Scientist: An isoleucine set among acidic residues marks the site on our target, a carrier domain-containing protein from the PVC group.

Its sequence is: MQNGKDEILKNVKVIISQALKAEESKVHLHSSLIRDLGAESIDFLDIVFRLEKTFKIKIPKGELFPEKLLTDARFVQDGKVTPAGLEELKKRISNSNLDHFAKNPLVANLGEVFTVGMIVGYLSEKLAAVSK

The starting minibinder is: SGRVQRIIASVTASLARIAANQGLEAAIDYLHDQGVENISKLSLRDYDAVHDAGVRELRRLRPIERARLARESGQ

Structure prediction before any mutation:
Amino acid sequence: MQNGKDEILKNVKVIISQALKAEESKVHLHSSLIRDLGAESIDFLDIVFRLEKTFKIKIPKGELFPEKLLTDARFVQDGKVTPAGLEELKKRISNSNLDHFAKNPLVANLGEVFTVGMIVGYLSEKLAAVSK
Amino acid sequence: SGRVQRIIASVTASLARIAANQGLEAAIDYLHDQGVENISKLSLRDYDAVHDAGVRELRRLRPIERARLARESGQ
Repeated sequence: MQNGKDEILKNVKVIISQALKAEESKVHLHSSLIRDLGAESIDFLDIVFRLEKTFKIKIPKGELFPEKLLTDARFVQDGKVTPAGLEELKKRISNSNLDHFAKNPLVANLGEVFTVGMIVGYLSEKLAAVSK
Repeated sequence: SGRVQRIIASVTASLARIAANQGLEAAIDYLHDQGVENISKLSLRDYDAVHDAGVRELRRLRPIERARLARESGQ
């Protein structure tokens, strides 16, 4: 089975559009789920469900979106992501956006690091791992 | 069948109760946990129906909970 990144992105655009009531043409790899597309906790739950259904995979709780990170005092205190929280984010994101975020790790700025591209990258690795 | 409808009614009622007593984030966690628990017990179609009903209920509750919190904190 072929799961090229272009095909993955096409499906992810549909999923994001459905979950967030956004136009597909406005969903890009660089789009921030929070800042650009207005995603909230309910939307992350719904997106994961739609991804599992569409791609016929299981996405363990917290593997794609660390939803518990935002509510866990070990990872978020006083509106900021703690050093332990930053370590959890690094498991999904290893780029200059996370490095920049880490300088002042306000939860309000998480939109910089949760992008459509992050989802496509996750799926590309996940689908390659379960492929026969 | 009636089992799926009973599960939907139970999940929906639990979401509303949990949101009112513990907040919307707790209700979201409950739906996550119910989804995991129910995967092996339901067909994929029935699981979809329960999840869709749960997300719909959470989206209905979101503005209600925000309005309540705003009134309580908006002194």

How do they meet?

Colleague: Binder helices 2 and 3 cover the target's Ile42, Leu45 and Phe49, with salt bridges around them. All structures and binding outcomes here are computed predictions, not assay measurements.

Scientist: What does Leu24Val + Ile39Glu + Asp48Tyr do to the binder?

Colleague: Predicted affinity rises sharply, making this variant the incumbent, our best so far. On helix 2, position 24 still only grazes target Ile42, but Glu39 forms a salt bridge with target Lys58, where isoleucine has no steady partner. On helix 3, Tyr48 gives up the salt bridge to target Lys53 but rests against it and Phe49. No single replacement can take the credit.

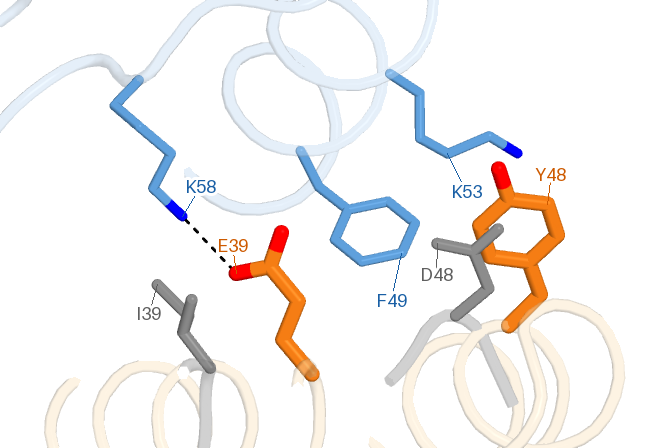
Asp48Tyr and Ile39Glu, with old side chains gray, new ones orange, and target Phe49, Lys53 and Lys58 blue. Here and below, any dashes link polar atoms that lie close in one sampled model; the text counts only contacts that most of the models share.

Scientist: And Ile28Ser, on helix 2?

Colleague: Computed binding drops steeply. Isoleucine nestles against target Ser41, Ile42 and Leu45, whereas serine just brushes Leu45. The small polar side chain probably leaves this greasy patch uncovered.

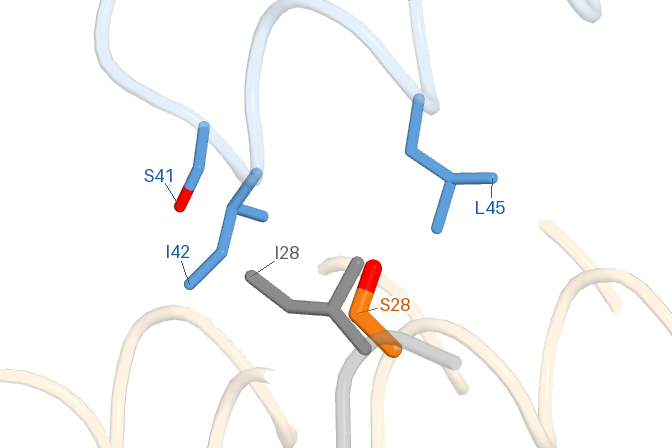
Ile28Ser beside target Ser41, Ile42 and Leu45.

Scientist: What about the longer Ile28Gln?

Colleague: The modelled interaction gets much weaker. Glutamine hydrogen-bonds to target Ser41 and touches Ile42, but loses Leu45. Binder Glu25 also loses its bond to Ser41, and binder Arg59 its contact with Ile42. Length apparently cannot substitute for hydrophobic fit, so Ile28 stays.

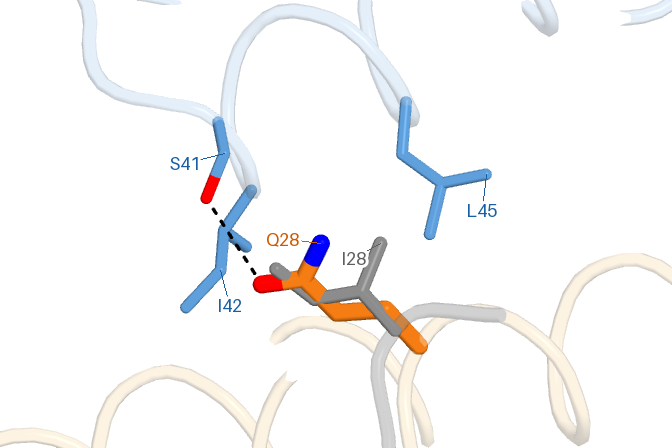
Ile28Gln with target Ser41, Ile42 and Leu45.

Scientist: How does Ile28Val + Tyr48Asn + Arg62Tyr fare?

Colleague: Predicted affinity falls far below the incumbent's. The variant cannot be placed reliably, so its contacts are unknown. It shrinks side chains that lie against the target and removes the helix 3 arginine paired with target Glu40; any of these might matter.

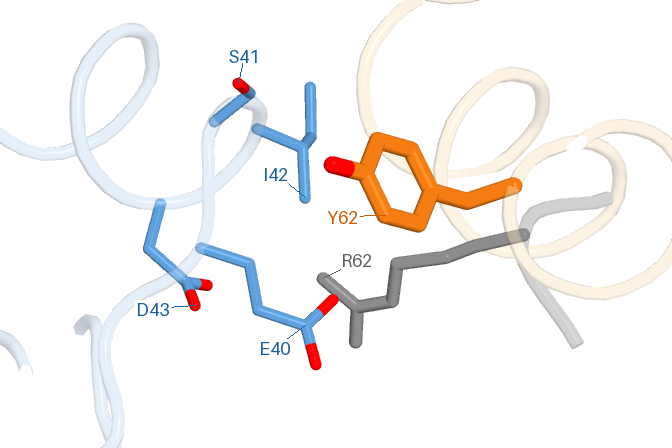
Arg62Tyr near target Glu40, Ser41, Ile42 and Asp43.

Scientist: And His32Arg + Val55Met, on helices 2 and 3?

Colleague: Computed binding goes down. Arginine keeps histidine's contacts with target Leu45 and Lys61, while methionine adds target Ile42 and Leu45 to valine's contact with Asp46. The contacts alone don't explain the decline.

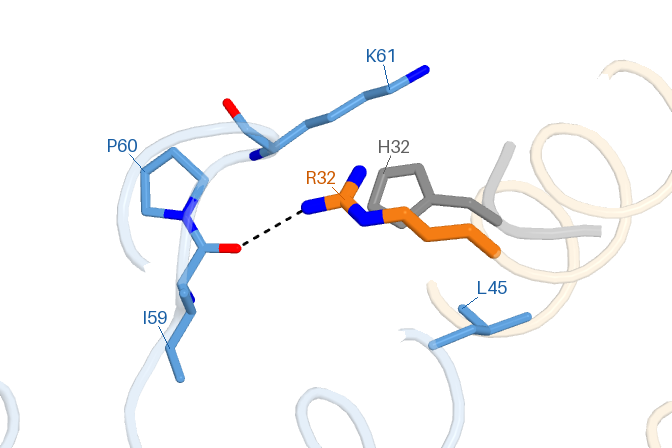
His32Arg among target Leu45, Ile59, Pro60 and Lys61.

Scientist: What happens with Arg59Val, on helix 3?

Colleague: It is expected to reduce affinity greatly. Arginine forms salt bridges with target Asp43 and Asp46, hydrogen-bonds to the Ala19 backbone and lies against Ile42, although it sits near the target's positive Lys21. Valine merely skims Ile42, probably leaving the acidic patch without a countercharge.

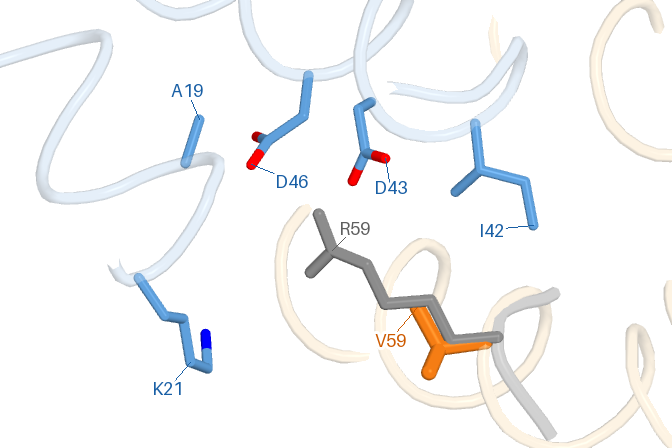
Arg59Val with target Ala19, Lys21, Ile42, Asp43 and Asp46.

Scientist: And His51Asn + Val55Ala + Arg59Val, all along that helix?

Colleague: Computed binding goes far down. Arginine's salt bridges vanish again. Asn51 keeps target Phe49 but lacks histidine's hydrogen bond to Asp46, which Ala55 still touches. The binder also shifts, gaining contact with target Lys58 while its Ile28 leaves Leu45, so the blame is hard to divide.

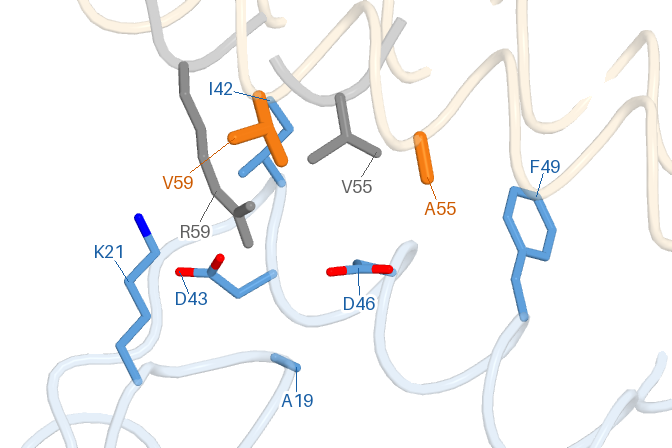
Arg59Val and Val55Ala with target Ala19, Lys21, Ile42, Asp43, Asp46 and Phe49.

Scientist: What does His32Gln do alone?

Colleague: The modelled interaction gets weaker. Glutamine touches target Leu45 and Lys61 as histidine does, while the salt bridge to Lys61 passes from binder Asp29 to Asp33. Perhaps the flat ring fits better, but the contacts give no clear reason.

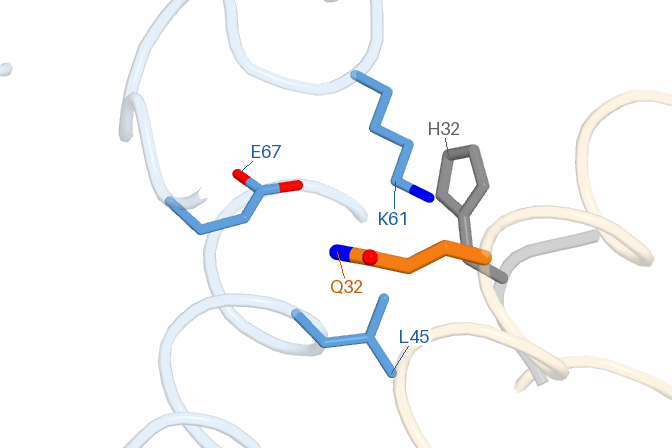
His32Gln near target Leu45, Lys61 and Glu67.

Scientist: How about Tyr48Asp + Arg59Lys?

Colleague: Predicted affinity rises, and this becomes the incumbent. Asp48 restores the salt bridge to target Lys53 while touching Phe49. Lys59 keeps target Ile42 and the Asp43 bridge, gives up Ala19 and Asp46, and avoids the like charge of Lys21. Elsewhere, binder Asp33 pairs with Lys61, and binder Arg62 leaves Ile42. Better charge matching may help, but neither replacement is isolated.

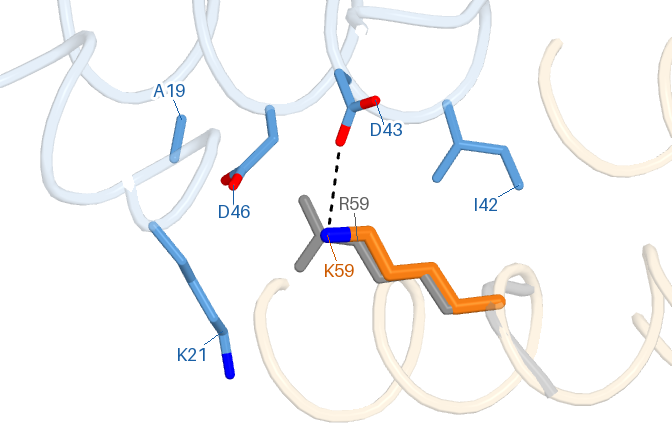
Arg59Lys with target Ala19, Lys21, Ile42, Asp43 and Asp46.

Scientist: From there, what does Val55Phe give?

Colleague: A large fall in predicted affinity. Phenylalanine reaches target Ile42 as well as Asp46, but on binder helix 2, Ile28, Leu31 and Asp33 lose their respective contacts with target Ser41, Leu45 and Lys61. The bulky ring may prop the surfaces apart.

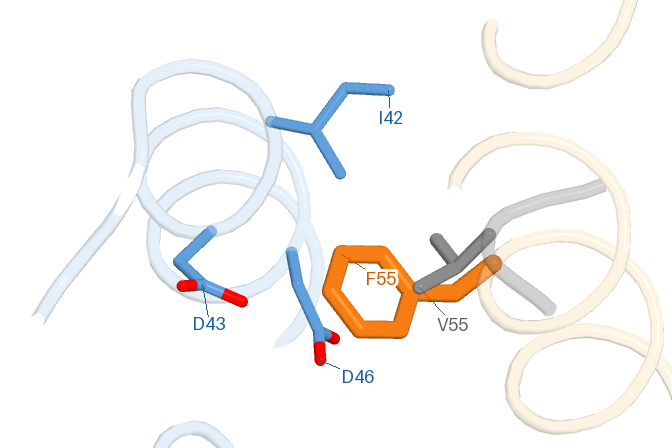
Val55Phe beside target Ile42, Asp43 and Asp46.

Scientist: And Asp48Asn + Val55Asn?

Colleague: The modelled interaction gets far weaker, with no trustworthy arrangement to inspect. The variant neutralizes the partner of target Lys53 and makes the side chain against target Asp46 polar. Either could be costly.

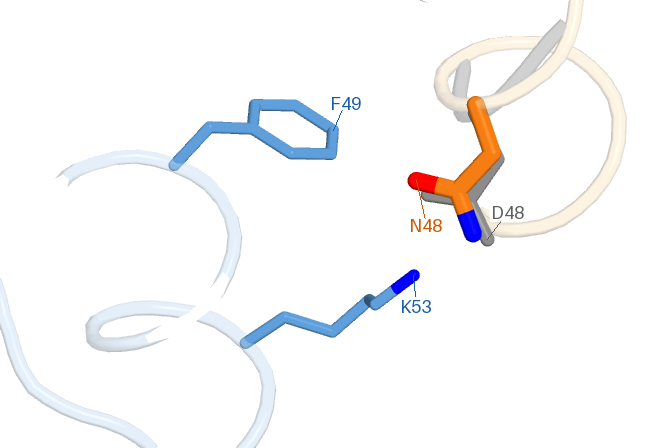
Asp48Asn, laid onto the earlier design's pose, with target Phe49 and Lys53.

Scientist: What comes of Glu25Thr + His51Tyr?

Colleague: Computed binding drops heavily, and the binder's placement is uncertain. In the incumbent, Glu25 on helix 2 hydrogen-bonds to target Ser41, while His51 bonds to target Asp46 and leans on Phe49. Threonine may be too short or tyrosine too large, but that is conjecture.

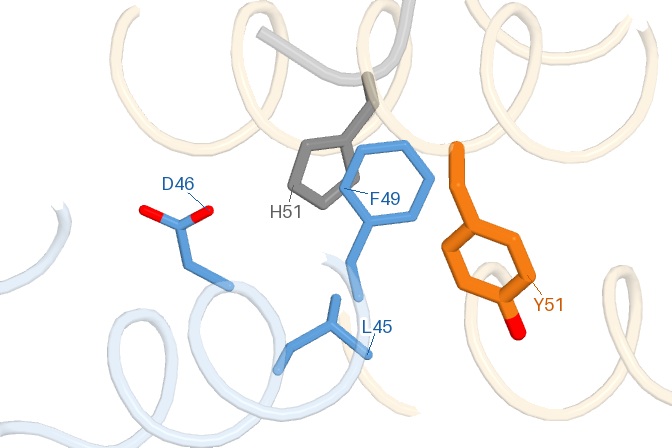
His51Tyr with target Leu45, Asp46 and Phe49.

Scientist: And Asp33Phe + Glu39Asp, on helix 2?

Colleague: Predicted affinity falls sharply. Phenylalanine touches target Lys61 but cannot keep the salt bridge. Asp39 retains its charge yet loses target Lys58, plausibly because it is a carbon shorter. Binder His51 also trades its Asp46 hydrogen bond for contact with Leu45. These effects cannot be separated.

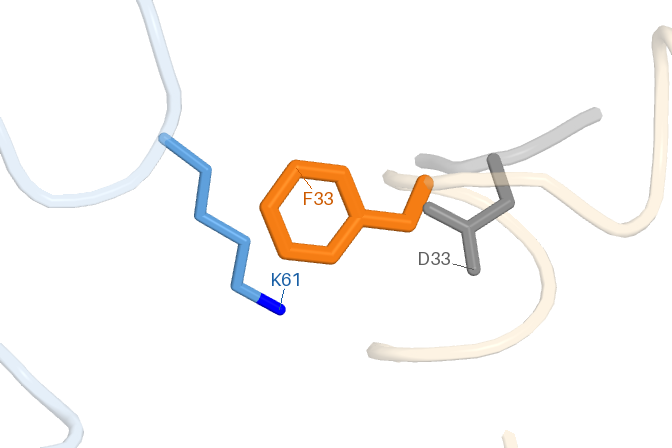
Asp33Phe beside target Lys61.

Scientist: What about Lys59Leu?

Colleague: It is expected to reduce affinity by a wide margin. Leucine preserves the contact with target Ile42 but loses the Asp43 salt bridge, and binder Arg62 exchanges its Ser41 hydrogen bond for contact with Ile42. Together with Arg59Val, this suggests that position 59 needs a positive charge.

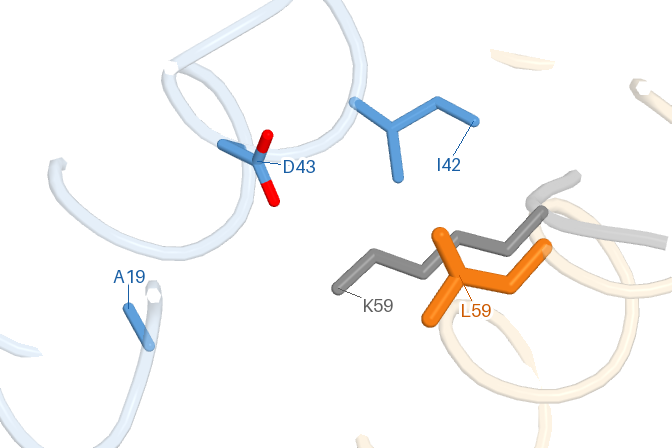
Lys59Leu near target Ala19, Ile42 and Asp43.

Scientist: How does His32Glu compare?

Colleague: Computed binding goes down, although glutamate keeps target Leu45 and Lys61 and adds a salt bridge to the latter. Stripping water from a charge beside leucine may cost more than the bridge returns, or the ring's shape may again be missed.

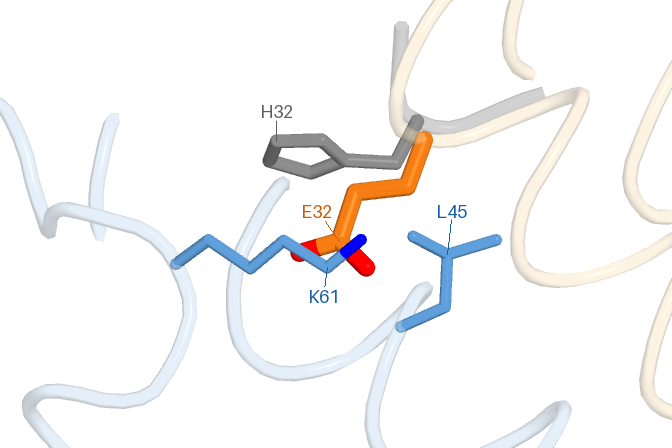
His32Glu with target Leu45 and Lys61.

Scientist: And Tyr47Gln, on helix 3?

Colleague: The modelled interaction gets stronger, giving a new incumbent. Tyrosine's contact with target Phe49 gives way to a hydrogen bond from glutamine to target Lys53, which binder Asp48 releases. Binder His51 gains contact with Leu45. These gains may outweigh the lost salt bridge and binder Glu39's new proximity to the target's negative Glu52.

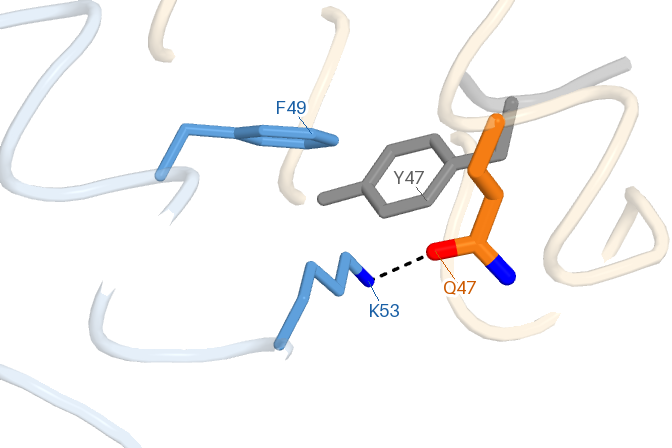
Tyr47Gln beside target Phe49 and Lys53.

Scientist: Which design is best overall?

Colleague: This incumbent, carrying Leu24Val + Ile39Glu + Tyr47Gln + Arg59Lys, with position 48 back at aspartate. Its interface is confidently modelled, and its predicted affinity is far above the start's.

Its sequence is: SGRVQRIIASVTASLARIAANQGVEAAIDYLHDQGVENESKLSLRDQDAVHDAGVRELKRLRPIERARLARESGQ

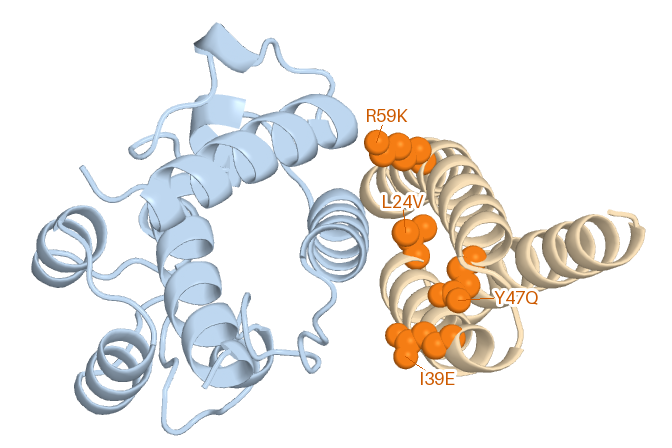
The whole final complex, with the target pale blue, the binder pale orange and side chains that differ from the start as orange spheres.

Scientist: So what does this target want from a binder?

Colleague: The predictions favor a snug hydrophobic center with matched charges around it. The clearest preferences are binder Ile28 against target Ile42 and Leu45, a positive side chain at 59 facing target Asp43, compact valine at 55, and histidine at 32. At the edge, they favor glutamine over tyrosine at 47, within reach of target Lys53.

Binder Glu39 reaching Lys58, His51 spanning Asp46 and Phe49, and an acid near Lys61 also look useful, though that evidence comes from combined replacements. Avoid polar residues at 28, a bulky ring at 55 and uncharged side chains at 59, and don't assume that an added contact raises predicted affinity.